A phenylalanine on a helix, with alanines beside it and a stretch of β-sheet nearby, marks the site studied here. The target is a bacterial general secretion pathway GspH domain-containing protein, and its partner is an 81-residue minibinder.

Target sequence: MLLALAATALTADAAAQGNRWQQQVQQQLARAVVAFRAQRFARQELSRQAALNNEESETFLVTLQAGVPYSFIGVCDVDCERLALGVATATGNDIAVDQSSGALPVVAFTPTMTASYRVTVRMAACRMSPCWYGVAVLRK

Starting binder: MEEFKREVIRRLLESPDYPAAVIRLFKERGMPSDERFAFALDFIRDMAVGANNPASEEERALYRLLGRKMVDVVKDPELDR

Folding the sequences together gives this model.
Amino acid sequence: MLLALAATALTADAAAQGNRWQQQVQQQLARAVVAFRAQRFARQELSRQAALNNEESETFLVTLQAGVPYSFIGVCDVDCERLALGVATATGNDIAVDQSSGALPVVAFTPTMTASYRVTVRMAACRMSPCWYGVAVLRK
Amino acid sequence: MEEFKREVIRRLLESPDYPAAVIRLFKERGMPSDERFAFALDFIRDMAVGANNPASEEERALYRLLGRKMVDVVKDPELDR
Repeated sequence: MLLALAATALTADAAAQGNRWQQQVQQQLARAVVAFRAQRFARQELSRQAALNNEESETFLVTLQAGVPYSFIGVCDVDCERLALGVATATGNDIAVDQSSGALPVVAFTPTMTASYRVTVRMAACRMSPCWYGVAVLRK
Repeated sequence: MEEFKREVIRRLLESPDYPAAVIRLFKERGMPSDERFAFALDFIRDMAVGANNPASEEERALYRLLGRKMVDVVKDPELDR
């Protein structure tokens, strides 16, 4: 009886965790946005949540205004050990990268030109693929 | 805040259990958990700014180290206690 109840509880916990990593990421990202708003990054240009397997990357575009300070904040789930976040020109020239802040990369950038820029997210170390991540792009 | 930030840096560099030491400083200052979190994220951003324009590779490495250690502080469950 104890073994059957324990097995059922473990199975139910695993099944119930299907959306937990996404919800964890959503909550972490929302908390980070609120914290950055307190630091005068009050306007969110974009937020994005998705899953990546270990060592996978994806890139998206964001239009940024010349002279405006931006913050790019990444978060990821409990199985994610390292998330890398990079910003580059539309032609692929790297501007700023954070690949050494574990699961909480932060990039700061004030563009000199109003243009589209590439944001690259790399799931640099994920213990159990896929890992969920979230990114917010904030401005003053 | 400049003096407090200097104390935080000292704990990050010198304490073997730096997450606990930094959280203790936050609590001694009377910071509620959301203010601790906001301070930590702002600190991480400041280190990222420094790492983007360092005077030397040694300075870049220091900024990266401090940012990484503060991430460990954010991950410590006691931050929210």

Every structure and effect described here comes from computational prediction, not from measurement. Each variant is compared with the template, meaning the best design so far, and substitutions always belong to the binder.

At the outset, the binder's helix 3 lies across that phenylalanine, target F36, and reaches to the target's strand residues V106 and A108. Helix 4 meets the target loop containing S100 and L104.

Summary for R45L: a predicted setback. In the template, R45 extends from helix 3 over target F36, F41, V106 and A108, and hydrogen-bonds to S71 and the backbone of Y70. Leucine is shorter and its side chain cannot hydrogen-bond. The variant has no reliable placement on the target, which suggests that hydrophobicity alone does not replace the arginine.

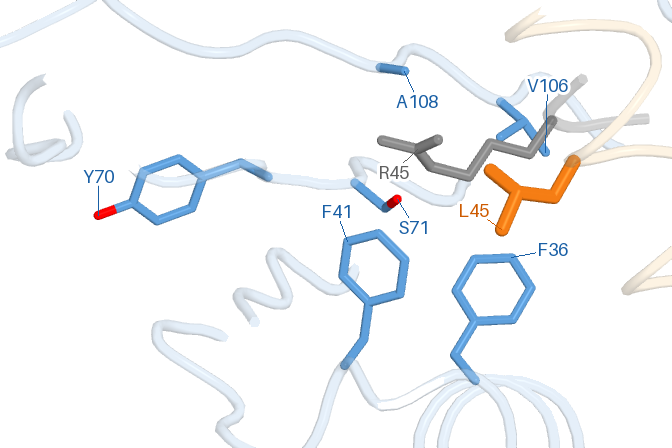
R45L beside target F36, F41, Y70 and S71, with the old side chain gray, the new one orange and target residues blue. These views use one predicted model apiece and draw its polar contacts as dashes; some don't hold up in repeat predictions, and the text doesn't count them.

L41F/R45M in the binder: likely a far poorer binder than the template. Binder L41, on helix 3, normally sits among target A32, F36 and L104, where a rigid ring may be too bulky. Methionine keeps some of the reach of R45 but gives up its polar end. No dependable complex emerges, and either substitution could be responsible.

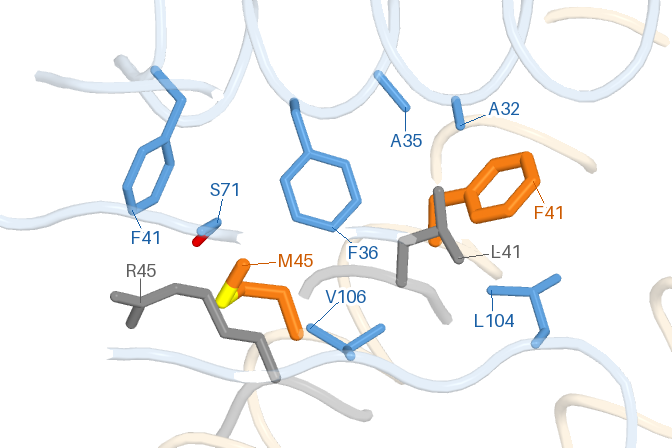
L41F/R45M with target A32, F36, F41, S71 and L104.

Incorporating F37E/L41N/D80Y is expected to reduce affinity sharply. Binder F37 rests on target R31, A32 and A35, forming a hydrophobic patch with L41 one turn along helix 3, while D80, in a binder loop, pairs with the charge of R31. The variant makes that patch polar and removes the loop's acid, plausibly explaining why its position on the target becomes uncertain.

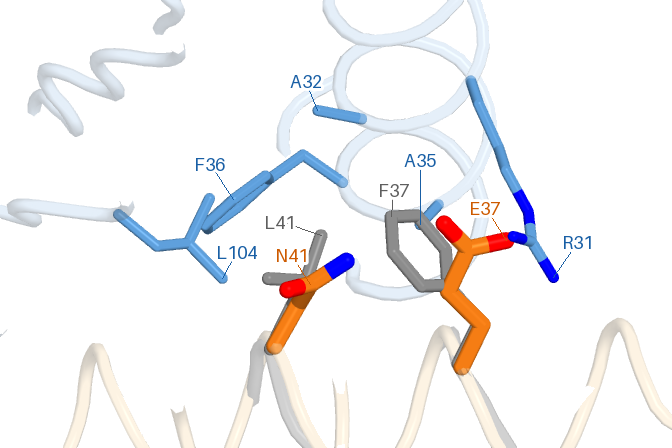
F37E and L41N, overlaid on the template's pose, near target R31, A32, A35, F36 and L104.

Predicted binding after A38Y/N52W is much worse than that of the template. Both positions lie on helix 3, where A38 fits against target A35 and N52 hydrogen-bonds to the backbone of target A108. Large rings could crowd the first contact and disrupt the second, although the modelled complex is too uncertain to show either.

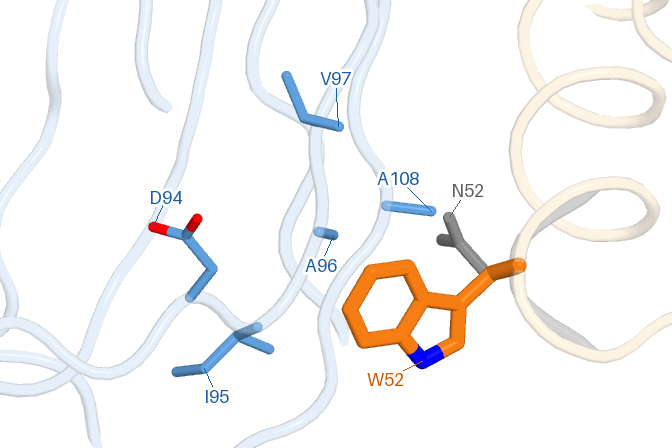
N52W, overlaid on the template's pose, near target I95, A96 and A108.

Summary for F37D/R68A: a large predicted setback. Aspartate puts a short, charged group where F37 covers target R31, A32 and A35, and alanine removes the helix 4 side chain that leans on target S100. No clear binding mode remains. Burying a carboxylate against alanines is generally costly, but this pair does not separate the two effects.

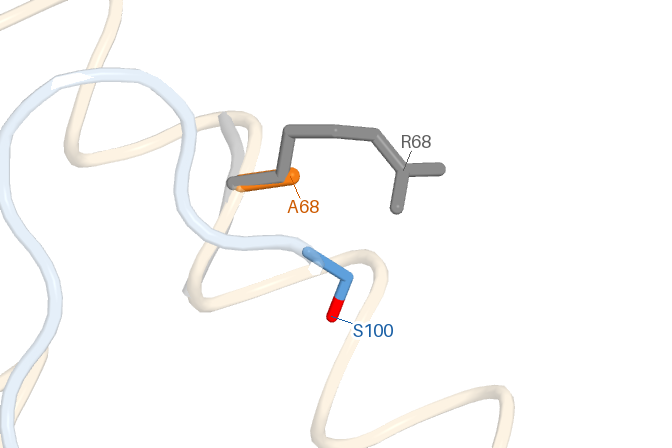
R68A, overlaid on the template's pose, beside target S100.

L41G in the binder: likely a poorer binder than the template. Glycine deletes the side chain that spans target A32, F36 and L104, and it also tends to destabilize a helix. The binder no longer docks convincingly. Because this substitution stands alone, it gives direct support for keeping leucine here.

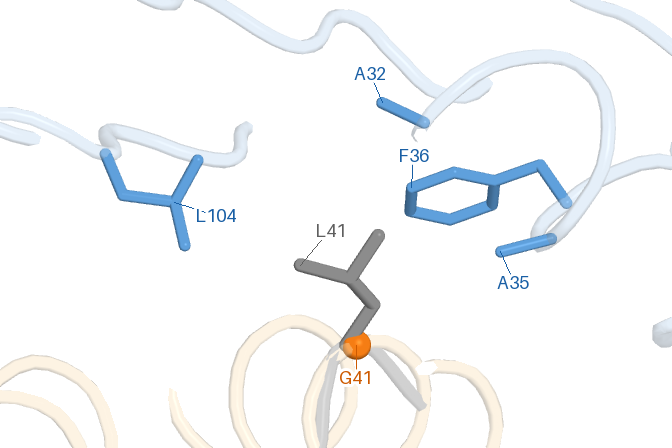
L41G, overlaid on the template's pose, with target A32, A35, F36 and L104.

Incorporating N52F/V74M is predicted to reduce affinity. Phenylalanine cannot reproduce the hydrogen bond from N52 to the backbone of target A108, and methionine lengthens a helix 4 side chain that already reaches target L104. Either change might account for the poorly defined complex. The starting design remains the template.

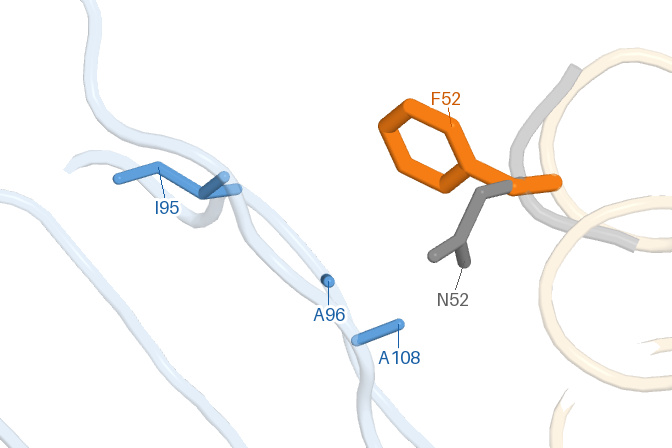
N52F near target I95, A96 and A108.

Predicted binding after D42G is far better than that of the template. D42, on helix 3, presses against target Q39, whereas glycine only grazes it. The gains appear elsewhere: the backbone of binder A38 hydrogen-bonds to Q39, L41 reaches target A35, and binder R64 hydrogen-bonds to the backbone of target V97. The salt bridge from binder D34 to target R31 is lost. Removing the side chain probably lets the helix settle closer, outweighing glycine's usual cost in a helix. This variant becomes the template.

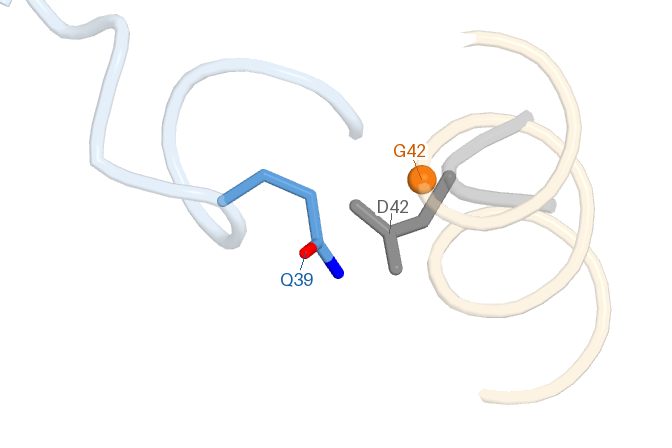
D42G beside target Q39.

Summary for R68A/D80G: a predicted setback. Alanine at 68 keeps only a trace of arginine's contact with target S100, and glycine at 80 gives up the salt bridge to target R31. Nothing replaces either interaction, so at least one of these outlying side chains appears to contribute.

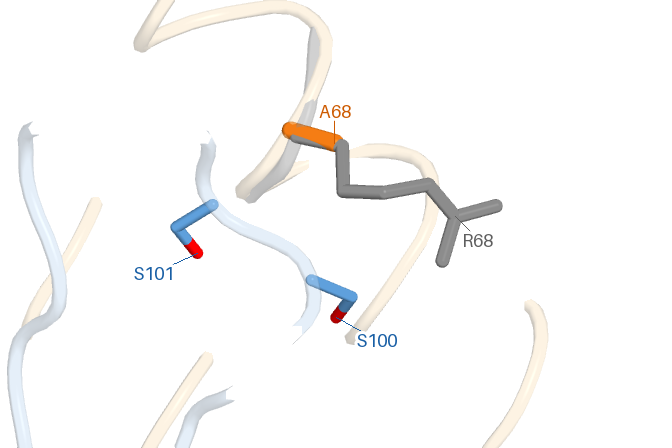
R68A with target S100 and S101.

V71K in the binder: likely a much poorer binder than the template. V71, on helix 4, nestles against S101 and L104 of the target loop. Lysine exchanges a compact hydrophobic group for a long, charged one, and the binder's placement becomes unreliable. In this template, the charge may fail to find partners that repay its removal from water.

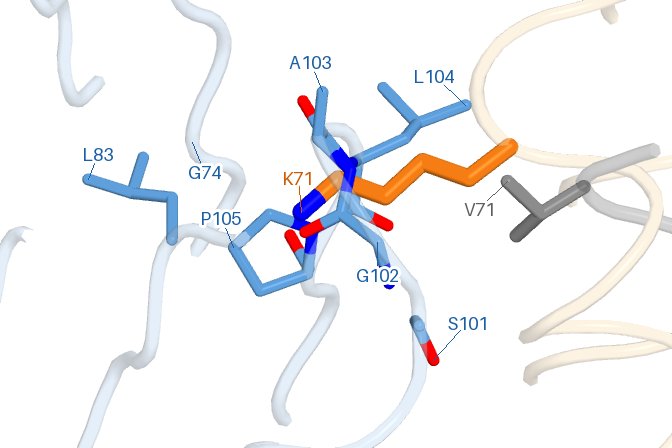
V71K, overlaid on the template's pose, near target S101, L104 and P105.

Incorporating I44V/R68Y/D80P is expected to reduce affinity greatly. Valine shortens the helix 3 side chain resting on target V106, tyrosine replaces the flexible arginine at target S100, and proline removes the acid facing target R31. With no trustworthy structure of the complex, the loss cannot be divided among them.

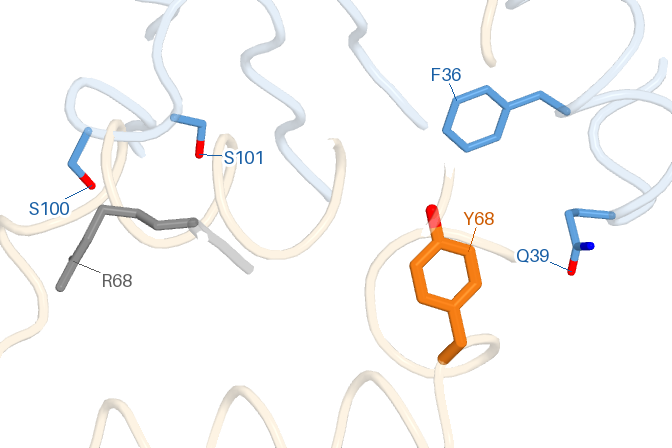
R68Y, overlaid on the template's pose, with target F36, Q39, S100 and S101.

Predicted binding after P54A is on par with that of the template. Position 54 lies in a binder loop, and neither proline nor alanine makes lasting contact with the target. The rigidity of proline seems dispensable here, and the template stays as it is.

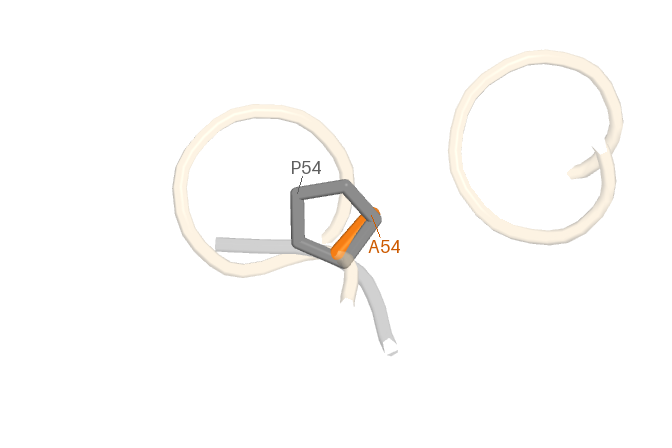
P54A, with no target residue close enough to be drawn.

Summary for D34E/V74E: a major predicted setback. D34, on helix 3, has no stable target partner in this template, and glutamate preserves its charge. V74E is chemically the harsher change, since it puts an acid where valine touches target L104. That makes it the likelier cause, but it is not tested alone and the variant's docking is unresolved.

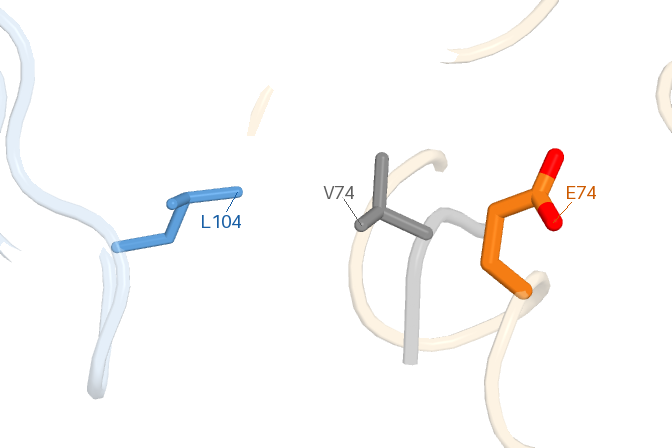
V74E, overlaid on the template's pose, beside target L104.

V49A/V71K/L79F in the binder: likely a better binder than the template. In place of valine's packing on target S101 and L104, K71 forms a salt bridge with target D98 and hydrogen-bonds to S100 and the backbone of L104. A49, on helix 3, brushes target A108 just as valine does, while F79 gives a previously unengaged loop position a faint contact with target R31. Binder D34 regains its salt bridge to R31, although R64, R68 and V74 lose their respective contacts with target V97, S100 and L104.

Recall that V71K alone is strongly disfavored. One or both of its companions may allow the helices to sit so that the lysine reaches its polar partners, though their own light contacts do not show how. All three substitutions join D42G in the template.

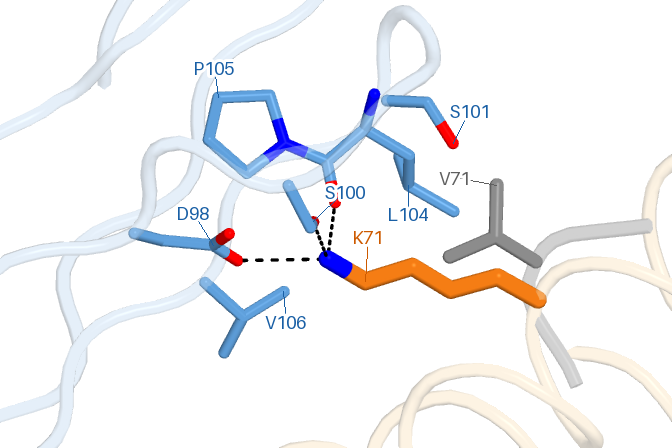
V71K with target D98, S100, S101 and L104.

Incorporating S33W/A48V/K71F is predicted to reduce affinity severely. The binder shifts on the target: F71 abandons the lysine's polar network and lands on target R31, A32 and A35. On helix 3, position 33 moves from the edge of target R31 to Q39 and R40, and position 48 trades slight contacts with target V106 and A108 for equally slight ones with Q28 and A103. Binder I44 picks up target L104, but D34 loses its salt bridge and R45 loses target F41 and Y70. New contacts evidently need not compensate for those they displace.

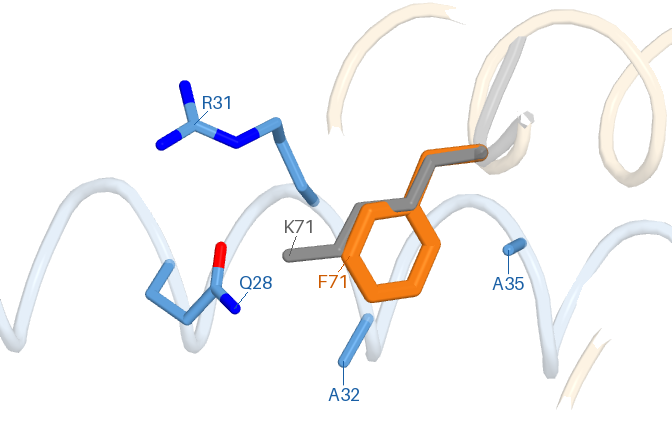
K71F, with the old binder overlaid on the new pose, near target Q28, R31, A32 and A35.

Predicted binding after S33W/I44W/A48F is far worse than that of the template. I44 already lies against target V106, A48 skims V106 and A108, and S33 skims target R31. Three large aromatics along helix 3 probably hold it away from the surface, and no well-defined complex is obtained. A light contact does not necessarily mean there is room to fill.

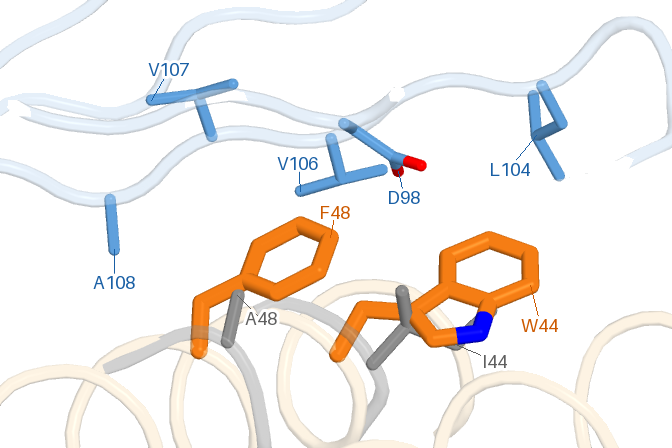
I44W and A48F, overlaid on the template's pose, with target D98, L104, V106 and A108.

Summary for I44R/A49L/F79E: a large predicted setback. Arginine brings charge to the hydrophobic contact with target V106, leucine adds bulk beside target A108, and glutamate replaces the ring near target R31. The arginine is an obvious chemical mismatch, but the binding geometry is too doubtful to single it out.

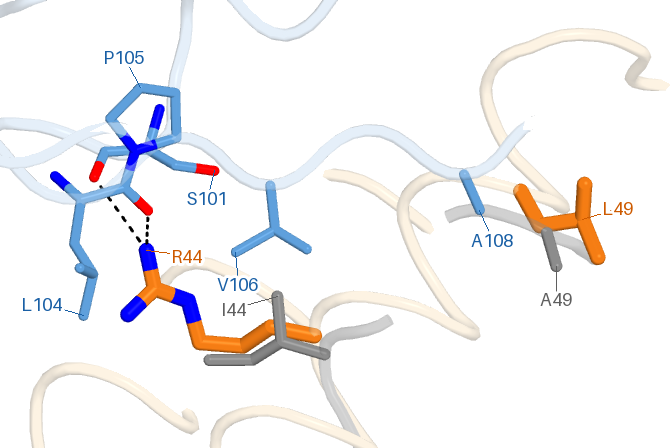
I44R and A49L near target L104, P105, V106 and A108.

G42L/N52W in the binder: likely a far poorer binder than the template. Here the binder still docks. L42 restores a full contact with target Q39, and W52 lies on target I95 and A96 instead of hydrogen-bonding to the backbone of A108. Leucine may undo the close approach that glycine allows, and the lost hydrogen bond may add to the cost.

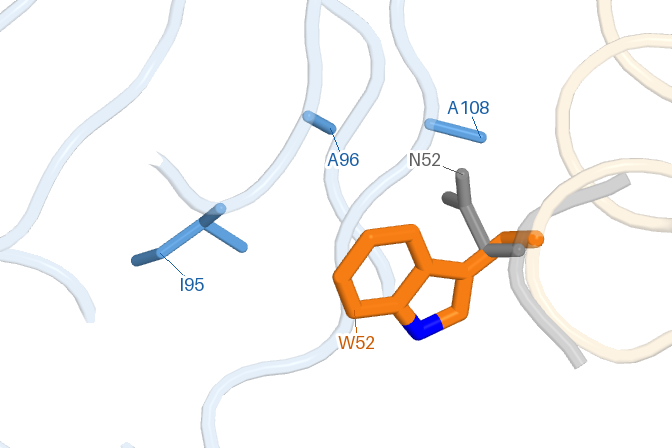
N52W with target I95, A96 and A108.

Incorporating R45Y/P54A is expected to boost affinity. Y45 keeps arginine's packing against target F36, F41 and A108 and now rests on S71, while giving up the V106 contact and the hydrogen bonds to Y70 and S71. Position 54 stays clear of the target, and since P54A alone is neutral in an earlier template, tyrosine probably supplies the gain. Those hydrogen bonds therefore seem dispensable when a broad ring meets the target's phenylalanines, a space leucine may be too small to fill. Both substitutions are kept.

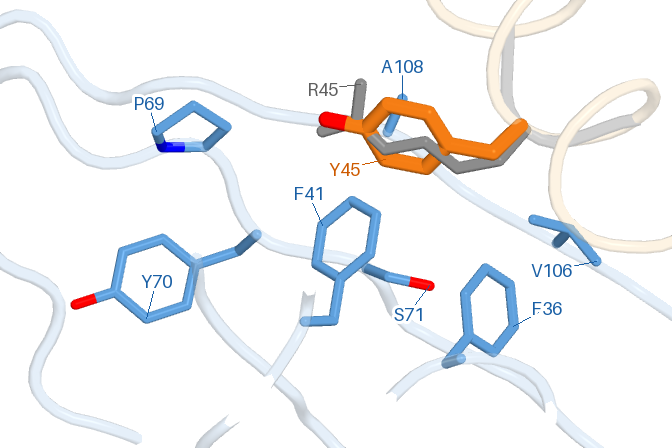
R45Y among target F36, F41, Y70, S71, V106 and A108.

The best design overall is D42G/R45Y/V49A/P54A/V71K/L79F. It is predicted to bind far better than the start, and its interface is modelled with confidence.

Final binder: MEEFKREVIRRLLESPDYPAAVIRLFKERGMPSDERFAFALGFIYDMAAGANNAASEEERALYRLLGRKMKDVVKDPEFDR

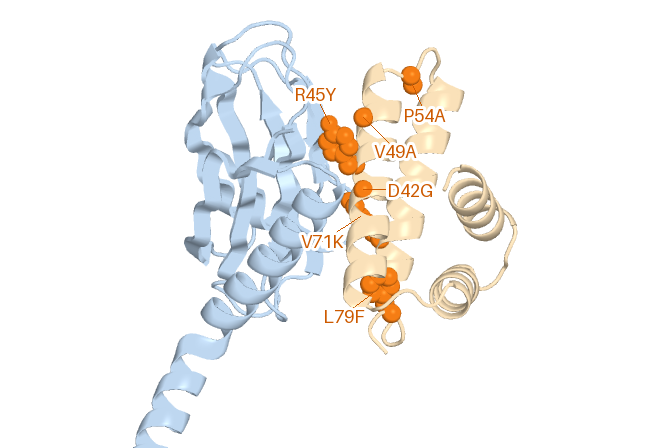
The whole final complex, with the target pale blue, the binder pale orange and side chains that differ from the start as orange spheres.

For this target, the predictions favor a closely seated helix with a hydrophobic face. Binder F37 and L41 cover the patch around target A32, A35 and F36, and I44 meets target V106. Position 45 does best with a large, flat side chain against target F36 and F41, with tyrosine ahead of arginine. Small residues belong where the helices approach, above all glycine at 42 opposite target Q39, and probably alanine at 38.

Around this core, the predictions favor matched polar groups: binder S33, D34 and D80 at target R31, and N52 at the backbone of target A108. Lysine at 71 suits target D98, S100 and the L104 backbone, but is favored only in the company of V49A/L79F. The changes to avoid are removing the leucine side chain at 41, adding charge to the hydrophobic face, stripping the outlying polar residues, and placing bulky rings at 33, 38, 44, 48 or 52. Most of these warnings come from combined substitutions, so they are firmer as a pattern than at any single position.